# Mutating a nanobody against a Mobiluncus TerB-C domain-containing protein

The target, a TerB-C domain-containing protein from Mobiluncus (possibly a single domain of it): MDEGEEEIRLVLQHMHQQKVITDQEFKDMNTLIDDDGTLGALAGISAVVQNDPNGIPSELLDEILALEPVFDEEYYQDMLDALQERV

The starting nanobody: QVQLQESGGGLVQPGGSLRLSCAASGFTVIDYVMSWVRQAPGEGREWVSFIQSGSDFAYYADSVKGRFTIARDNVKNTLYLLMDSLKSDDTAVYYCAKVDYSRSRGFRIYWGQGTQVTVSS

The site is mostly helical. Target residues Leu39, Leu42, Ala43 and Ala47 form a nonpolar stretch, accompanied by Tyr75, polar Gln50, and the acids Glu25, Asp36, Asp52 and Asp78. The binder approaches with all three CDR loops and part of its framework. Numbering is sequential along each chain, without an antibody scheme.

None of these binders has been made or assayed; structures and outcomes alike are computed. Each mutant is built from and compared with the reference, the best design so far.

## Val33→Ile

Binder Val33, in CDR1, rests against target Ala43, Ser46 and Ala47. For the Val33→Ile mutant, the predicted strength of binding shrinks, and the reference stands. The complex cannot be modelled reliably, so contacts do not explain why an extra carbon hurts here.

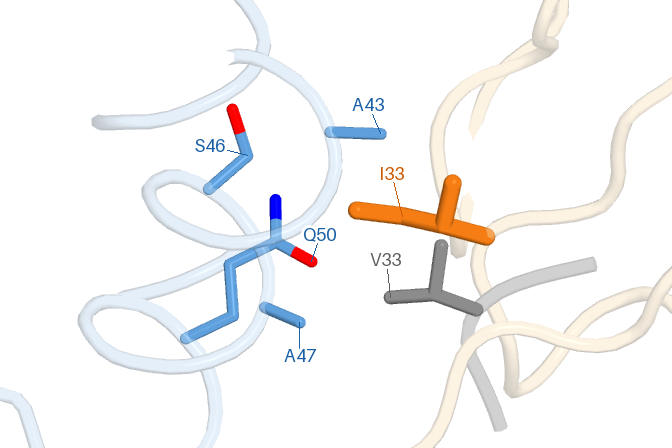
Val33→Ile near target Ala43, Ser46, Ala47 and Gln50, with the old side chain gray, the new one orange and the target residues blue. Dashes in these pictures mark polar contacts in a single prediction; the text follows the consensus of the predictions, so the two can differ.

## Phe50→Leu, Phe57→Lys, Val99→Glu and Tyr101→Phe

In the binder's CDR2, Phe50 covers target Leu39, Leu42 and Ala43, and Phe57 meets Asp78. In CDR3, Val99 grazes target Ala43, Gly44 and Ala47, while Tyr101 contacts Glu25, Ala47, Val48 and Asn51.

Following these mutations, predicted binding is greatly reduced, and none is kept. No dependable structure emerges. Placing a glutamate by a nonpolar surface may be costly, but this mutant cannot separate the four effects.

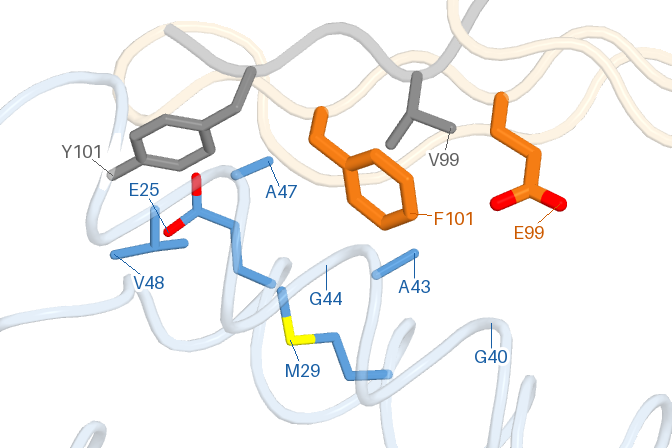
Tyr101→Phe and Val99→Glu near target Glu25, Ala43, Gly44, Ala47 and Val48.

## Phe50→Met

The binder's Phe50 ring lies on target Leu39, Leu42 and Ala43. Calculations indicate that Phe50→Met disfavors complex formation, so phenylalanine stays. The new contacts are uncertain, but a flexible chain may cover this patch less well than a flat ring.

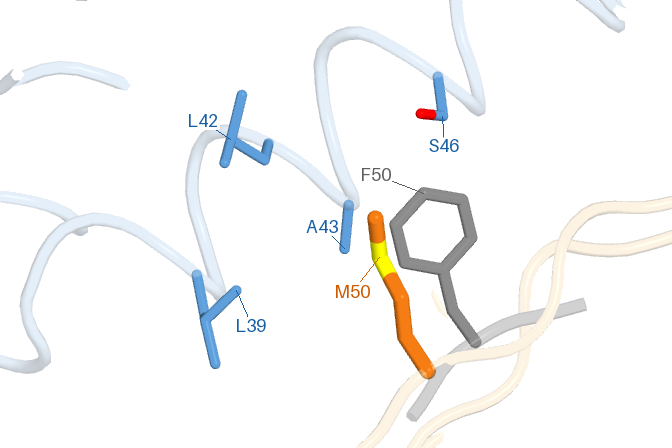
Phe50→Met beside target Leu39, Leu42, Ala43 and Ser46.

## Tyr59→Phe

Binder Tyr59, in CDR2, leans on target Tyr75. Tyr59→Phe is expected to weaken binding and is dropped. The mutant has no trustworthy placement. Only the hydroxyl is removed, which suggests it matters, although no hydrogen bond in the reference explains why.

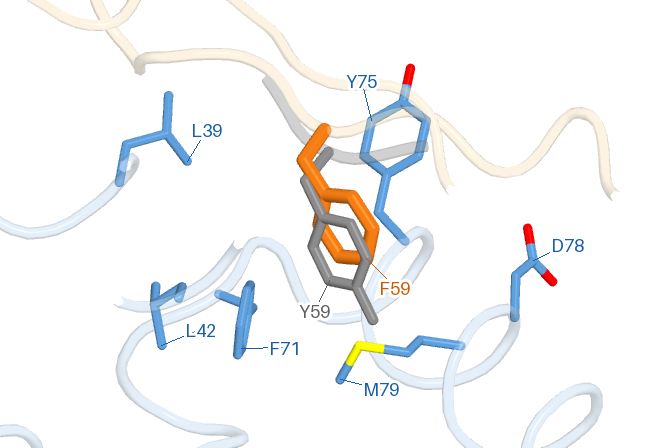
Tyr59→Phe near target Leu39, Leu42, Tyr75 and Asp78.

## Phe50→Leu

Leucine now replaces binder Phe50, over target Leu39, Leu42 and Ala43, as the sole change. Introduced into the binder, it gives a predicted affinity that is severely compromised, and it is discarded. The binding geometry is unresolved, but hydrophobicity alone seems insufficient. This mutation could account for much of the earlier four-mutation loss.

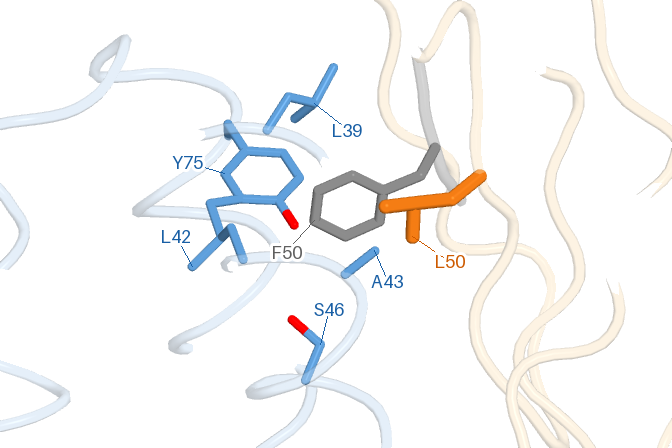
Phe50→Leu beside target Leu39, Leu42, Ala43, Ser46 and Tyr75.

## Phe50→Tyr

This mutation puts a hydroxyl on the binder ring facing target Leu39, Leu42 and Ala43. Adding it should make predicted binding little different, so the reference retains Phe50. Tyrosine touches the same residues, supporting the idea that the aromatic ring is what counts.

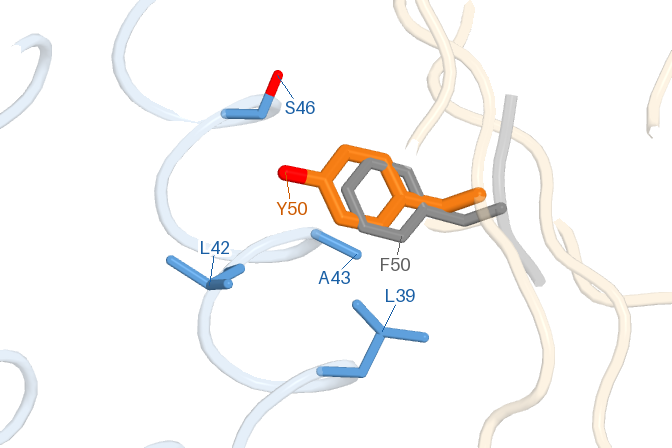
Phe50→Tyr beside target Leu39, Leu42, Ala43 and Ser46.

## Phe50→Arg

Here a charged chain replaces the binder ring on target Leu39, Leu42 and Ala43. For the Phe50→Arg mutant, the computed strength of binding shrinks sharply, and it is set aside. No convincing complex forms in the model, plausibly because the ring is lost and this nonpolar patch cannot compensate a buried charge.

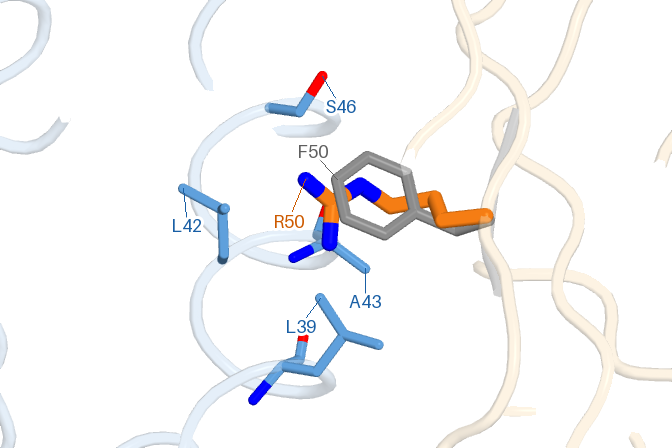
Phe50→Arg overlaid on the reference pose, near target Leu39, Leu42, Ala43 and Ser46.

## Tyr59→Ser

Serine offers a hydroxyl but lacks the ring that binder Tyr59 sets against target Tyr75. Following Tyr59→Ser, modelled binding is reduced, and tyrosine remains. The new contacts cannot be trusted. Together with Tyr59→Phe, this suggests that both ring and hydroxyl contribute.

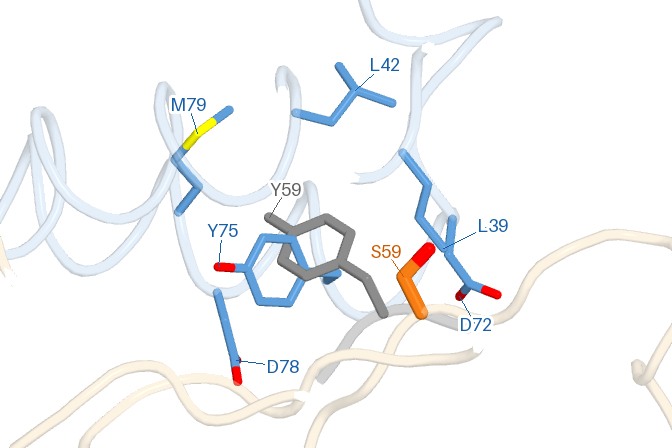
Tyr59→Ser near target Leu39, Leu42, Tyr75 and Asp78.

## Gln52→Leu

Binder Gln52, in CDR2, touches target Gln50. Calculations indicate that Gln52→Leu favors complex formation, and this mutant becomes the reference.

Leucine still meets target Gln50 and also reaches Tyr75, Asp78 and Met79. A nonpolar side chain probably suits the tyrosine ring and methionine better than an amide does. Contacts also shift elsewhere: binder Trp47 loses its hydrogen bond to target Asp36, and binder Tyr101 trades target Glu25 for Asp52.

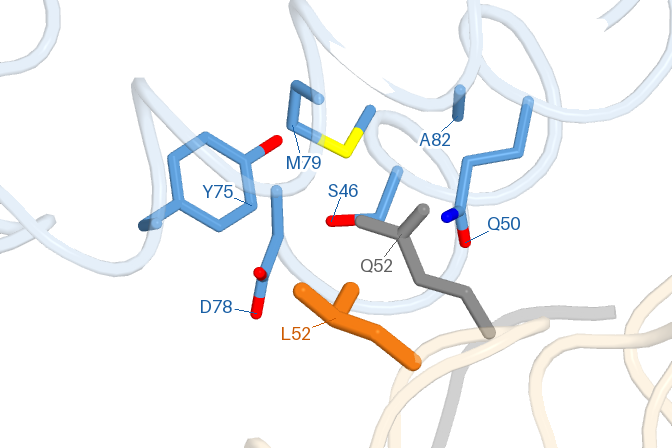
Gln52→Leu among target Gln50, Tyr75, Asp78 and Met79.

## Val33→Asp, Leu52→Gln, Ser53→Gln and Phe57→Gly

Binder Val33 sits on target Ala43, Ser46 and Ala47, and binder Leu52 on Gln50, Tyr75, Asp78 and Met79. Further along CDR2, Ser53 hydrogen-bonds to target Gln50, while Phe57 now lies against target Asp72, Glu74 and Tyr75.

The combination is expected to weaken binding greatly and is not retained. Without a credible structure, no single cause can be assigned. A charge beside the target's alanines and lost nonpolar packing in CDR2 are both candidates.

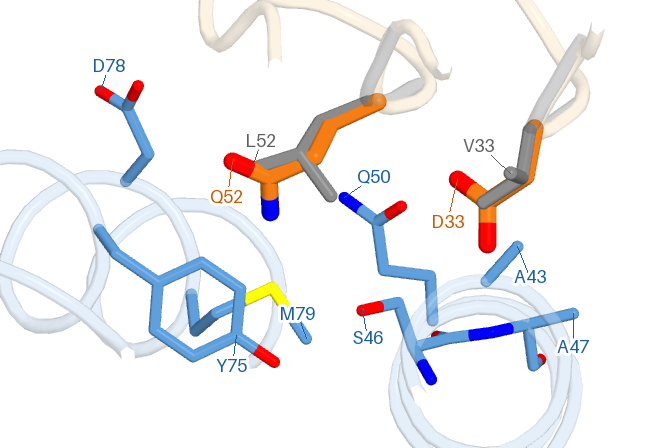
Leu52→Gln and Val33→Asp overlaid on the reference pose, near target Ala43, Ala47, Gln50, Tyr75 and Met79.

## Phe107→His

Binder Phe107, in CDR3, nestles against target Glu25, Met29 and Gly44, with a backbone hydrogen bond to Glu25. Introduced into the binder, Phe107→His gives a modelled affinity that is badly compromised, leaving the reference unchanged. Its placement is uncertain, but a smaller, more polar ring may cover the methionine and glycine poorly.

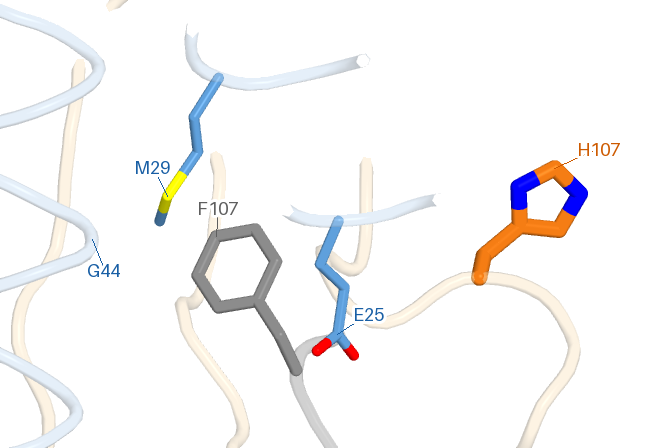
Phe107→His overlaid on the reference pose, near target Glu25, Met29 and Gly44.

## Leu52→Arg

Binder Leu52 contacts target Gln50, Tyr75, Asp78 and Met79. Adding Leu52→Arg should make predicted binding much weaker, so leucine stays. No reliable arrangement is found. Despite target Asp78, this spot seems to prefer a compact nonpolar group to a long charged one.

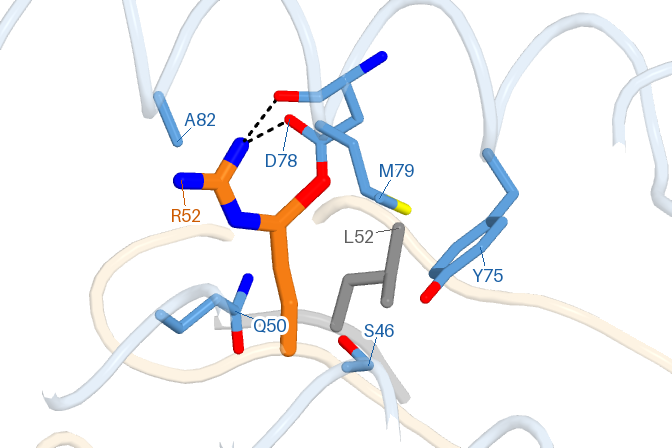
Leu52→Arg among target Gln50, Tyr75, Asp78 and Met79.

## Tyr101→Arg

Binder Tyr101 now touches target Val20, Val48 and Asp52 and hydrogen-bonds to the Val20 backbone. For the Tyr101→Arg mutant, the predicted strength of binding grows, making it the new reference.

Arginine preserves that hydrogen bond and the Val48 contact while adding a salt bridge to target Glu25. This charge pairing probably helps. Elsewhere, binder Trp47 regains its hydrogen bond to target Asp36, and binder Val33 loses touch with target Ala43 and Ser46.

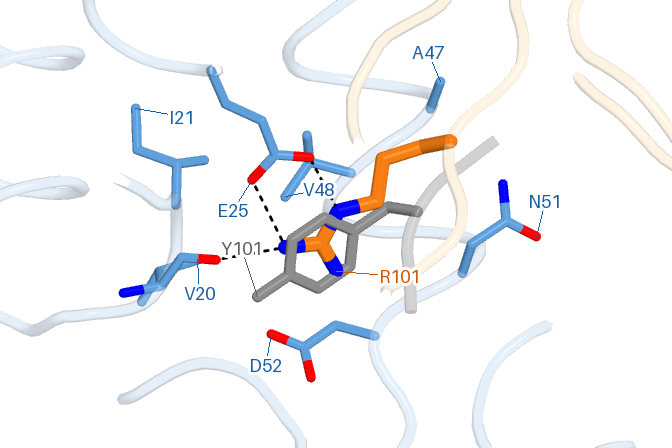
Tyr101→Arg near target Val20, Glu25, Val48 and Asp52.

## Val33→Ile, Ser53→Ala, Arg103→Tyr and Arg105→Gln

Binder Val33 touches target Ala47, and binder Ser53 hydrogen-bonds to Gln50 through both backbone and side chain. In CDR3, Arg103 forms a salt bridge with target Asp52, while Arg105 has no lasting target contact. Following these mutations, predicted binding is enhanced, and all four enter the reference.

Ile33 spreads across target Ser46, Ala47 and Gln50, and Ala53 keeps only the backbone bond. Tyr103 lies against target Asp52 and hydrogen-bonds to it, while Gln105 finds no steady partner. Broader packing may outweigh the lost polar interactions, but no mutation can be credited individually. Val33→Ile alone is unfavorable in the starting design, so either its effect depends on context or the others offset it.

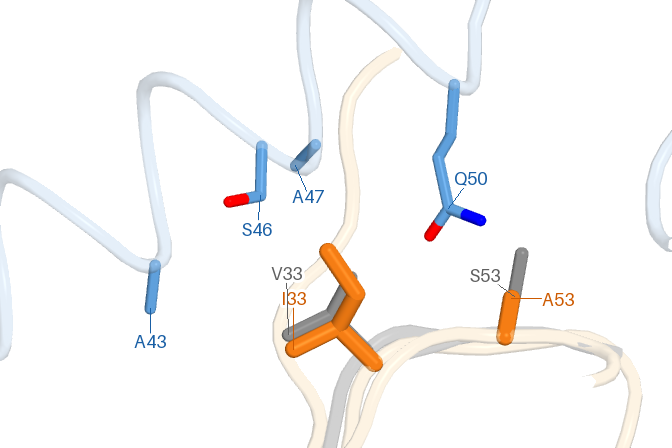
Val33→Ile and Ser53→Ala near target Ala43, Ser46, Ala47 and Gln50.

## Ser104→Ala

Binder Ser104, in CDR3, makes no consistent target contact. Calculations indicate that Ser104→Ala is roughly neutral toward complex formation, and it is not carried forward. Alanine is similarly unengaged, which likely explains the result, although binder Phe57 picks up target Glu74.

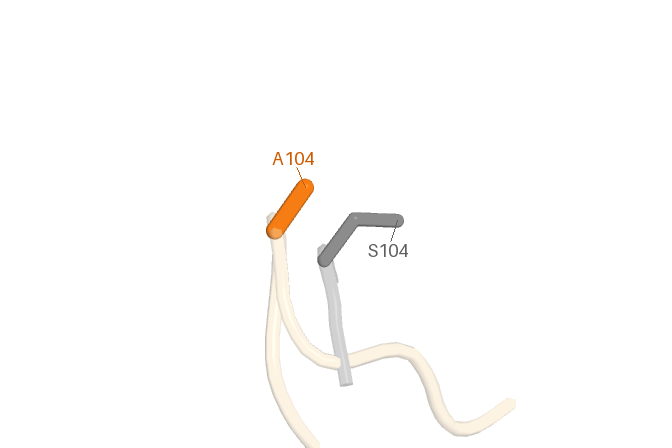
Ser104→Ala, with no target residue close enough to draw.

## Asp31→Leu, Ile33→Asn, Phe57→Asn and Val99→Ile

The backbone of binder Asp31, in CDR1, hydrogen-bonds to target Arg86. Binder Ile33 covers target Ser46, Ala47 and Gln50, while binder Phe57 and Val99 meet target Tyr75 and Ala43, respectively.

These mutations are expected to weaken binding markedly, and the reference holds. The model gives no dependable contacts. Replacing two nonpolar contact residues with asparagine may be responsible, though the effects cannot be separated.

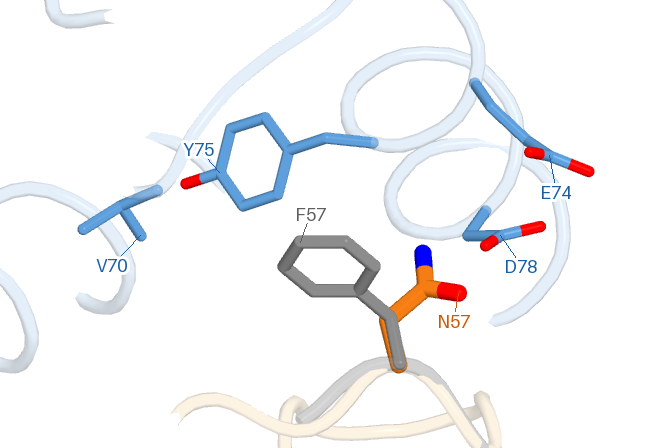
Phe57→Asn overlaid on the reference pose, near target Val70, Glu74, Tyr75 and Asp78.

## The final design

The best design overall: QVQLQESGGGLVQPGGSLRLSCAASGFTVIDYIMSWVRQAPGEGREWVSFILAGSDFAYYADSVKGRFTIARDNVKNTLYLLMDSLKSDDTAVYYCAKVDRSYSQGFRIYWGQGTQVTVSS

It carries Val33→Ile, Gln52→Leu, Ser53→Ala, Tyr101→Arg, Arg103→Tyr and Arg105→Gln. It is predicted to bind far better than the starting nanobody, with moderate confidence in the modelled interface.

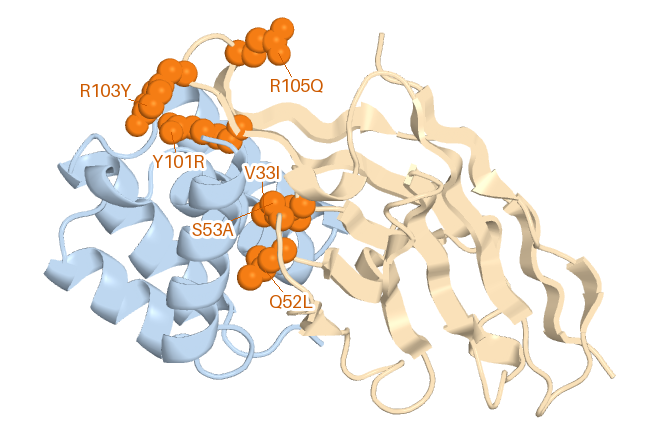
The final complex, with the target pale blue, the binder pale orange and side chains that differ from the start as orange spheres.

## What this target wants from a binder

The predictions favor a nonpolar center. Binder position 50 does best with phenylalanine or tyrosine over target Leu39, Leu42 and Ala43, and position 52 with leucine against target Gln50 and Tyr75. Tyrosine is preferred at binder position 59, and phenylalanine at 107, over target Met29 and Gly44. Binder positions 33, 57 and 99 remain hydrophobic in every improved design, though the evidence there comes mostly from combined mutations.

Around that center, the models favor partners for the target's acids. Binder Arg101 pairs with Glu25, framework Arg45 and Trp47 engage Asp36, and binder position 103 meets Asp52 through arginine or tyrosine.

The predictions argue against arginine at binder positions 50 and 52, nonaromatic residues at 50, histidine at 107, and removing either the ring or the hydroxyl of Tyr59. A nearby acid is not enough to justify a positive charge, which seems to help where it can form a salt bridge without disrupting nonpolar packing.